# Substitutions in a minibinder against a CooT family nickel-binding protein

The target was a bacterial CooT family nickel-binding protein.

Target sequence: MCLANIYQSGRAGKPLVKSVAYLRINGNRIVAENLTGETEVMQAKINEIDFMNSDVFVDELAPESSKYGIEERK

Starting minibinder sequence: GKKKITYFQEEEEEDDGGGIKIIIKMQIEDDDETFARELIIYKNGDEYDIFLRNAFEIKEVSKEEIKEKMKKAAEIIYNLIGIKLKFKIQ

Predicted structure:
């Protein structure tokens, strides 16, 4: 299994992106792709990769205003 | 599961266009399974790629070498792209 989860650094919680096999990074833009070819784009900086657990830790730009819409904006 | 690295291989290549490619292959022992994983980091300028996939061509190294090579690989990766590579071999 070569799957990684992406987490917000310094915060315990659910992963931002699951089952990532490929990352492309250009500045603060990260494109994460899973095994089925689905992609997720985020504005973040990678701080750490944990090889033993296949975890990637990032600092999202403005986590409270993440593009994931975690805040209720309805 | 608990994961433990039992075999490690590292390759570093220059590319043909001025980029740098780092390939790390490892055999990971999970509680009841052993599998091989490959990490490829390719950096060209301010863009870099990270691939996580199955490894097929692993060069054997001794158990004593695994810790040293992982430490060296972590140093190289940090110097190259500023990412900490966390590993705990035990």
């Amino acid at each position: 299994m070569c799957l990684a989860n992406i987490y917000q650094s310094g915060r315990a919680g659910k992963p931002l992106v699951k089952s990532v096999a490929y990352l492309r990074i250009n500045g603060n833009r990260i494109v994460a792709e899973n095994l089925t070819g689905e992609t997720e784009v985020m504005q973040a900086k990678i701080n750490e990769i944990d090889f033993m657990n296949s975890d990637v830790f990032v600092d999202e730009l403005a986590p409270e205003s993440s593009k994931y819409g975690i805040e209720e904006r309805k | 599961g608990k994961k433990k690295i039992t075999y490690f291989q590292e390759e570093e290549e220059e590319d043909d266009g001025g980029g740098i490619k780092i390939i790390i292959k490892m055999q990971i022992e999970d509680d009841d399974e052993t599998f091989a994983r490959e990490l490829i980091i390719y950096k060209n300028g301010d863009e870099y790629d990270i691939f996580l996939r199955n490894a097929f061509e692993i060069k054997e190294v001794s158990k004593e070498e695994i810790k040293e090579k992982m430490k060296k690989a972590a140093e190289i990766i940090y110097n190259l792209i500023g990412i900490k590579l966390k590993f705990k071999i035990q």

All structures and binding effects described here were predicted by computation, and none was measured experimentally.

## The binder's tail and positions off the interface

Predicted affinity after K88G stood above that of the starting design, the first reference. In the binder's terminal loop, K88 had only grazed target M52, and glycine grazed target D50 and M52. Glycine's flexibility may have eased the loop, but such faint contacts did not explain the gain. This variant became the reference.

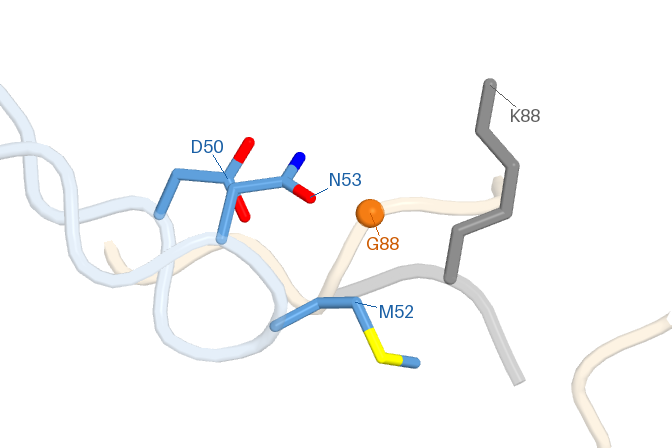
K88G near target D50, M52 and N53, with the old side chain in gray, the new residue in orange and the target's residues in blue. Throughout, dashed lines are the polar contacts of just the one model drawn; some don't hold up in repeat predictions, and the text doesn't count them.

The I77V variant was judged an equivalent binder in the predictions. Neither side chain at this position in helix 1 had any lasting contact with the target, so losing a methyl group probably mattered little. The reference kept I77.

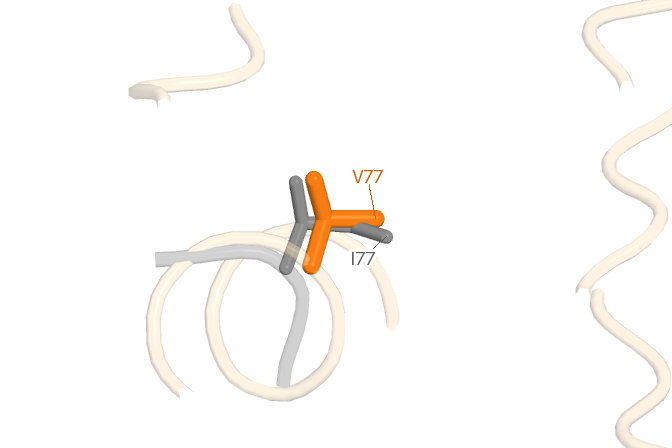
I77V, with no target residue near enough to draw.

Carrying I40V, the binder was expected to attach with about equal firmness. This position in strand 3 likewise made no persistent target contact with either residue, and the substitution was not kept.

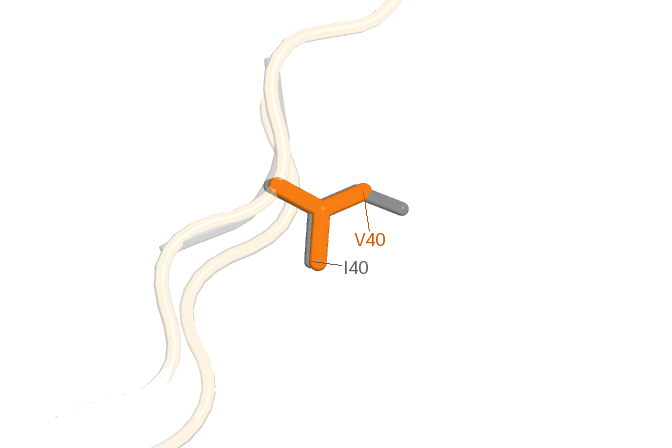
I40V, with no target residue within drawing distance.

## The paired strands and their neighbouring loops

The binder bearing L39Q and I50M was predicted to engage the target far less tightly than the reference. On strand 3, Q39 still lay against target F51, but put a polar amide beside that aromatic ring. On strand 4, M50 kept the backbone hydrogen bond to target L23 while losing contact with target I25. Either substitution could have spoiled the hydrophobic fit, and both were dropped.

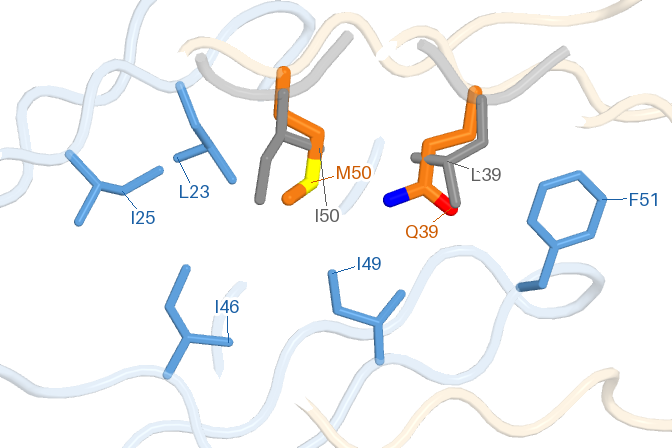
I50M and L39Q among target L23, I25, I46, I49 and F51.

Binding was modelled for E10P with N54H, which together hurt it. Binder position 10 had no steady contact before or after, and H54 rested against target M1 and C2 as asparagine had, so the direct contacts offered little explanation. Proline lacks a backbone NH and may have disturbed strand 1, but its effect was not isolated. Neither was kept.

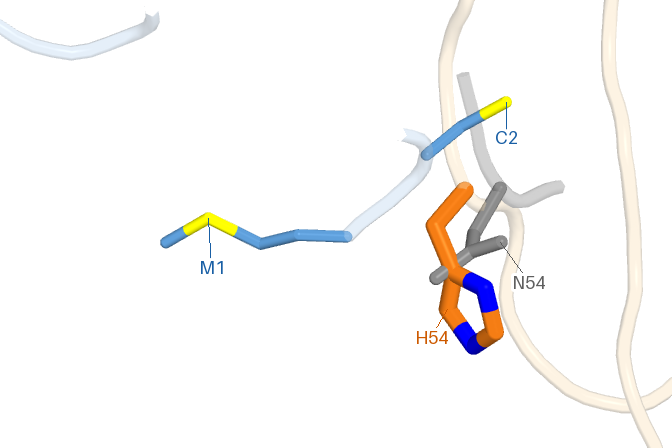
N54H beside target M1 and C2.

The computed outcome of Y48R with K86E was a large loss of binding. R48 preserved the backbone bond and packing with target I25, although it placed a charge by a hydrophobic residue. On strand 5, K86 had formed a salt bridge with target E48, whereas E86 brought like charges together. Repulsion was a plausible cause, with a cost from R48 also possible, and the pair was discarded.

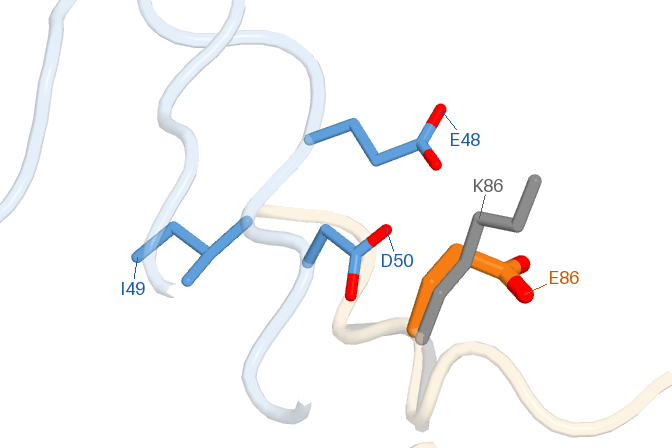
K86E beside target E48, I49 and D50.

Predicted affinity after L52I stood level with that of the reference. On strand 4, L52 had made a backbone hydrogen bond to target A21 and leaned on target F51, while isoleucine only brushed target C2, A4, A21 and S54. The contacts did not explain why this looser fit was tolerated. L52 stayed.

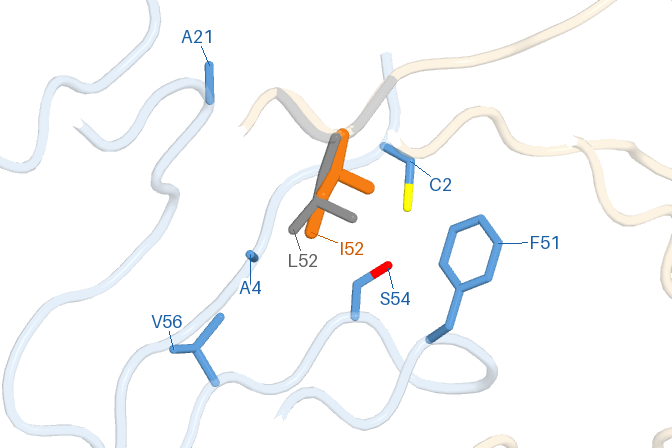
L52I among target C2, A4, A21, F51, S54 and V56.

For D46V with I83R, the predicted verdict was an impaired binder. Loop position 46 remained at the fringe of the interface. In another loop, I83 had nestled against target I46, E48 and I49, but arginine held only target I46, adding a hydrogen bond to its backbone. Binder K84 also lost its backbone bond to target N47. This suggested that position 83 suited a compact hydrophobic residue, and the reference stood.

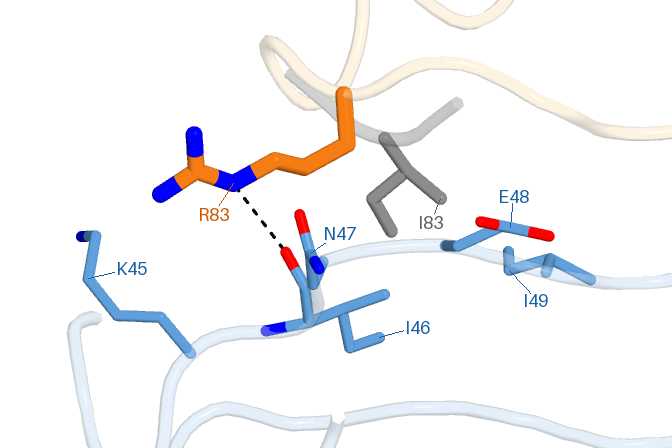
I83R alongside the target stretch from K45 to I49.

Carrying D49E and L85I, the binder was expected to hold on about as firmly as the reference. E49 retained the hydrogen bond and packing with target Y22 and also reached target R24, while I85 took over leucine's contact with target I49. Both substitutions conserved side-chain chemistry, which probably accounted for the unchanged result. The pair was not adopted.

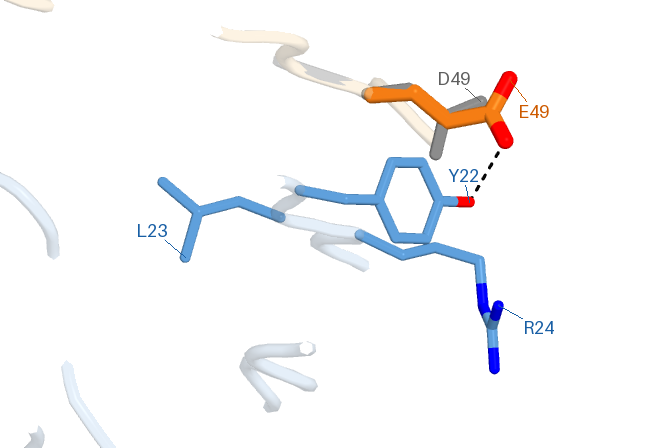
D49E beside target Y22, L23 and R24.

## Around the target's F51 loop and I25 strand

The binder bearing R37V and F87Y engaged the target far less tightly in the predictions. From strand 3, R37 had touched target C2 and F51 and donated hydrogen bonds to the backbone of target F51 and M52. Valine, whose side chain cannot donate, kept only the packing. In the terminal loop, Y87 gave up phenylalanine's contact with target F51. Either loss could have mattered, and both substitutions were rejected.

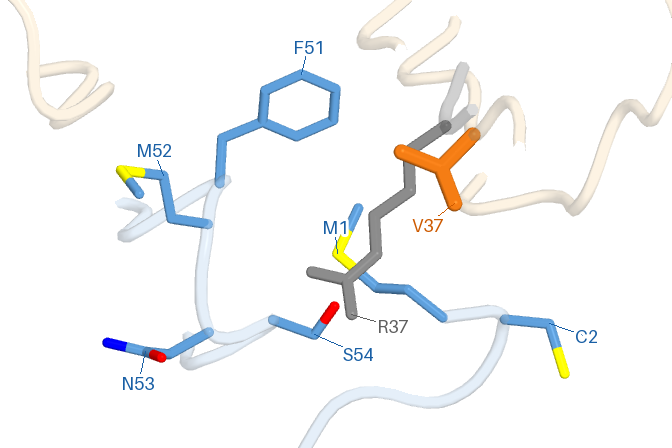
R37V near target M1, C2 and the stretch from F51 to S54.

Binding was computed for M26I with E47W, which neither helped nor hurt. On strand 2, I26 kept contact with target F51 and added target M52. On strand 4, W47 traded a salt bridge with target R24 for broader packing across target R24, I25 and N26. Gains and losses may have balanced, and the reference was unchanged.

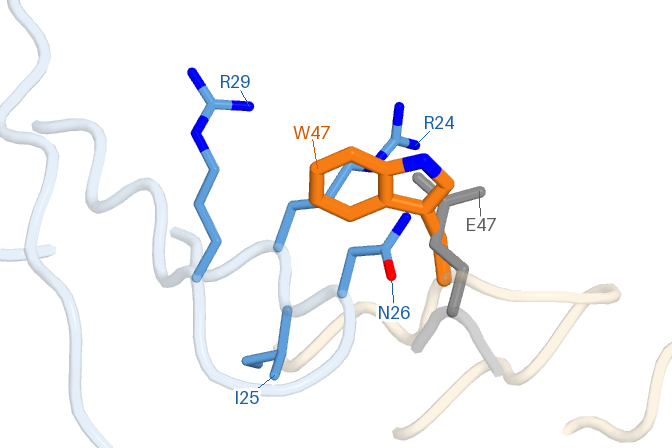
E47W near target R24, I25, N26 and R29.

The predicted outcome of I50A with K84A was a large loss of binding. A84 preserved lysine's backbone bonds and its contact with target E48. A50, however, lost the packing against target L23 and I49, and its backbone partner moved from target L23 to I25. Binder Y48 now paired with target G27, and binder L52 with target L23. Strand 4 had slipped in register, suggesting that isoleucine's bulk helped to locate it. The variant was dropped.

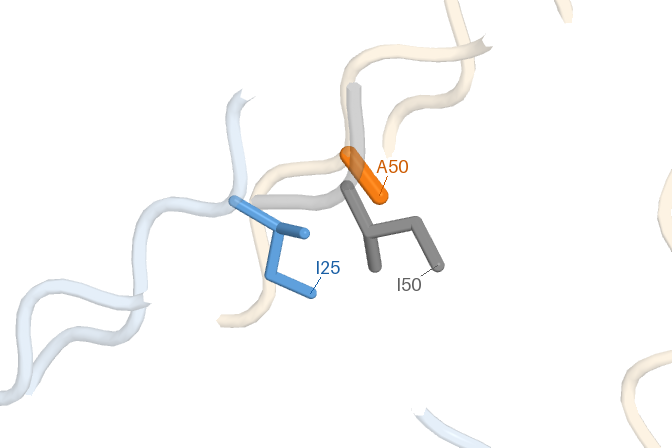
I50A beside target I25, with the old binder laid onto the new pose.

Modelled affinity after I5F with F87E fell far below that of the reference. On strand 1, I5 had rested on target M52, a contact that phenylalanine did not sustain. E87 gained a backbone bond to target M52 but lost the aromatic packing with target F51. The new bond apparently could not replace the hydrophobic cover, and neither substitution was kept.

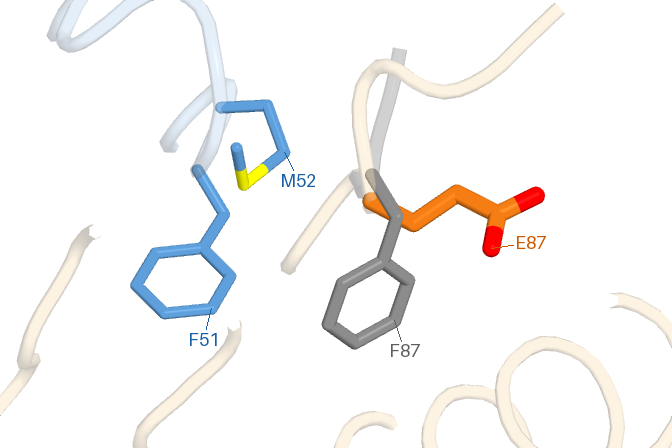
F87E beside target F51 and M52.

The variant with I24V and I83V was rated an equivalent binder by prediction. V24 on strand 2 still met target F51, and V83 still met target I46, E48 and I49. Unlike arginine, valine preserved the contacts at position 83, consistent with hydrophobic character mattering more there than exact size. The reference kept both isoleucines.

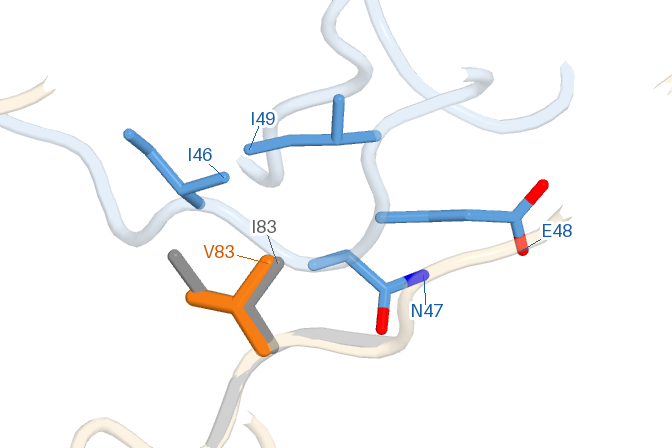
I83V alongside target I46, N47, E48 and I49.

Carrying I50W and F51Y, the binder was expected to attach far less firmly. In the reference, binder I50 fitted against target L23, I25 and I49, while the binder's own F51 lay on target Y22. The variant could not be placed reliably, so its contacts were unknown. Tryptophan may have been too bulky, though the tyrosine could not be cleared of blame. Both were discarded.

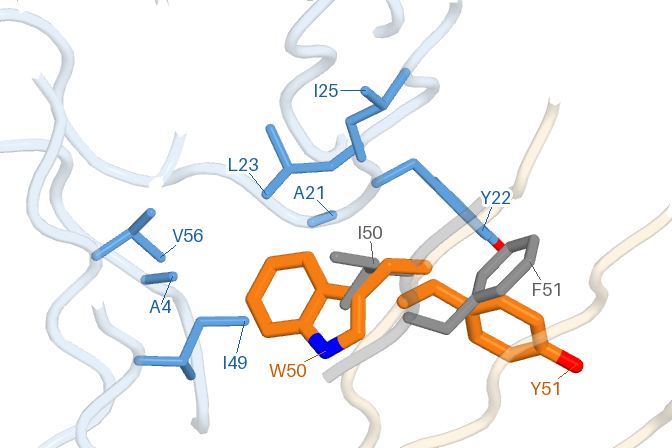
I50W and F51Y with target residues including Y22, L23, I25 and I49.

The binder bearing I24M and E47Q was predicted to engage the target about as tightly as the reference. M24 maintained contact with target F51. Q47 lost the salt bridge to target R24 but hydrogen-bonded to target N26. As with tryptophan at this position, the salt bridge appeared replaceable. Neither substitution was carried forward.

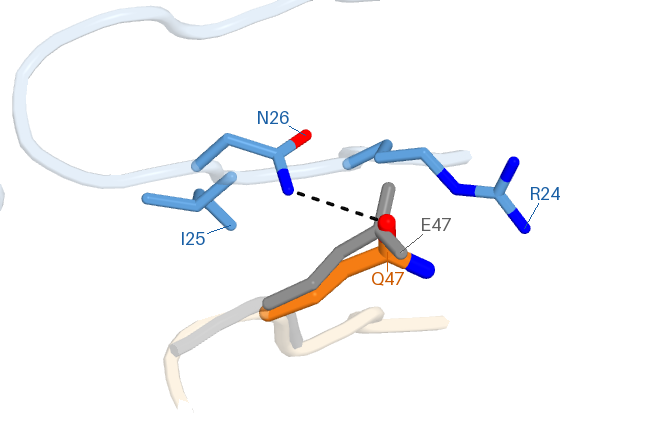
E47Q beside target R24, I25 and N26.

Binding was modelled for R37K with Y48I, which together helped it. Unlike valine, K37 preserved the positive charge and the hydrogen bonds to the backbone of target F51 and M52, and it also bonded to target S54. I48 kept the backbone bond and packing with target I25, using a branched side chain that generally favors strands. Either could have supplied the gain, and the variant became the reference.

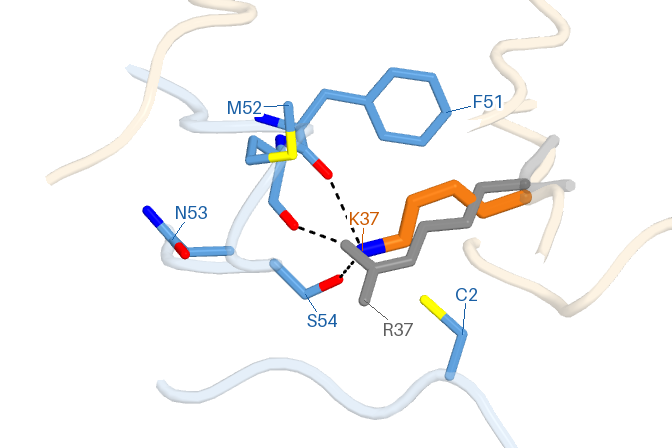
R37K near target C2, F51, M52, N53 and S54.

## Along binder strands 5 and 4

The computed outcome of K84M was no real change in binding. Methionine retained the backbone bonds to target N47 and I49 and the contact with target E48. This strand 5 position seemed to work mainly through its backbone, with little need for a charge. K84 remained.

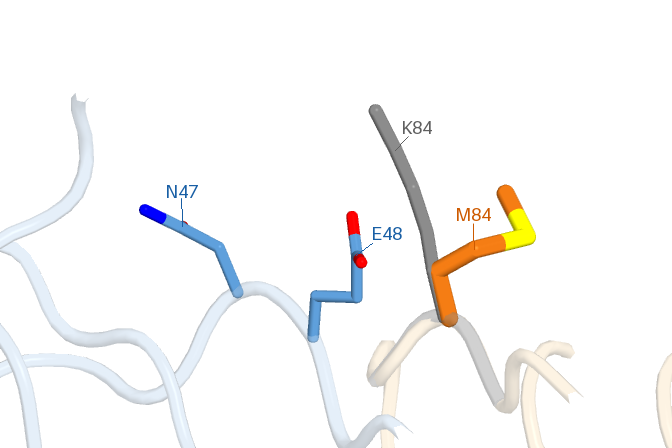
K84M beside target N47 and E48.

Predicted affinity after D49E with L52F rose above that of the reference. E49 kept its hydrogen bond to target Y22 but lacked aspartate's salt bridge to target R24. F52 held the backbone bond to target A21 and exchanged leucine's contact with target F51 for packing against target A4, A21, L23 and V56. The larger ring plausibly filled this hydrophobic patch better. D49E had appeared earlier in a neutral pair, which fitted that reading, but L52F was never tried alone. Both were kept.

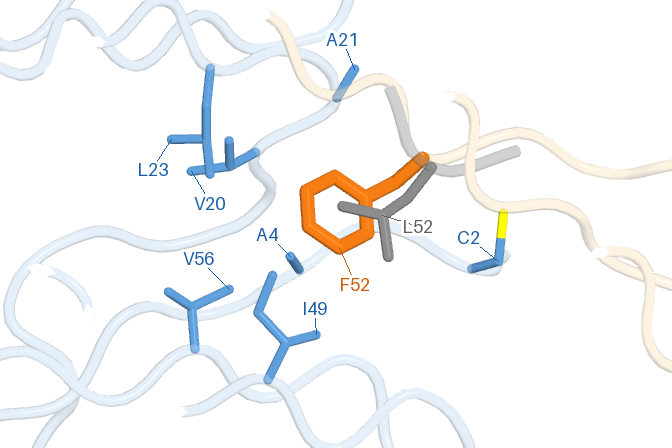
L52F among target residues including A4, A21, L23 and V56.

## The whole interface

The best design combined K88G, R37K, Y48I, D49E and L52F. It was predicted to bind far better than the starting design, and its interface was modelled with confidence.

Final sequence: GKKKITYFQEEEEEDDGGGIKIIIKMQIEDDDETFAKELIIYKNGDEIEIFFRNAFEIKEVSKEEIKEKMKKAAEIIYNLIGIKLKFGIQ

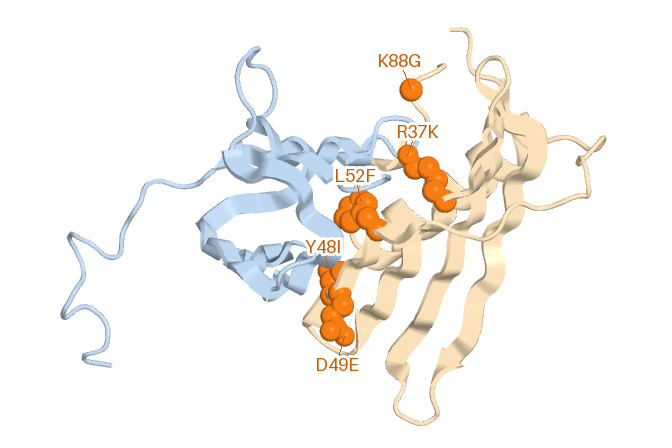
The final complex, with the target in pale blue, the binder in pale orange and side chains that differ from the start as orange spheres.

The predictions favored a binder that paired its backbone with the target along two strands. Binder positions 48, 50 and 52 bonded to target I25, L23 and A21, while binder positions 84 and 86 bonded along target N47, I49 and F51. The preferred side chains on strand 4 were hydrophobic: isoleucine at 48 and 50, and phenylalanine at 52. Either acidic residue served at 49, facing target Y22.

They also favored hydrophobic cover for target F51 and M52, supplied by binder I5, I24, M26, I28, L39 and F87, and aliphatic residues at binder positions 83 and 85. Positive side chains were preferred at 37, donating hydrogen bonds to the target's loop backbone, and at 86, facing target E48. Glycine was favored over lysine at 88, while binder positions 24, 26, 47 and 84 tolerated some variety.

The changes to avoid came from paired substitutions, so each remained an inference. The predictions disfavored variants that replaced binder I50, put polar or charged side chains at 39, 48, 83 or 87, removed the donor at 37, reversed the charge at 86, enlarged I5, or combined a proline in strand 1 with histidine at 54.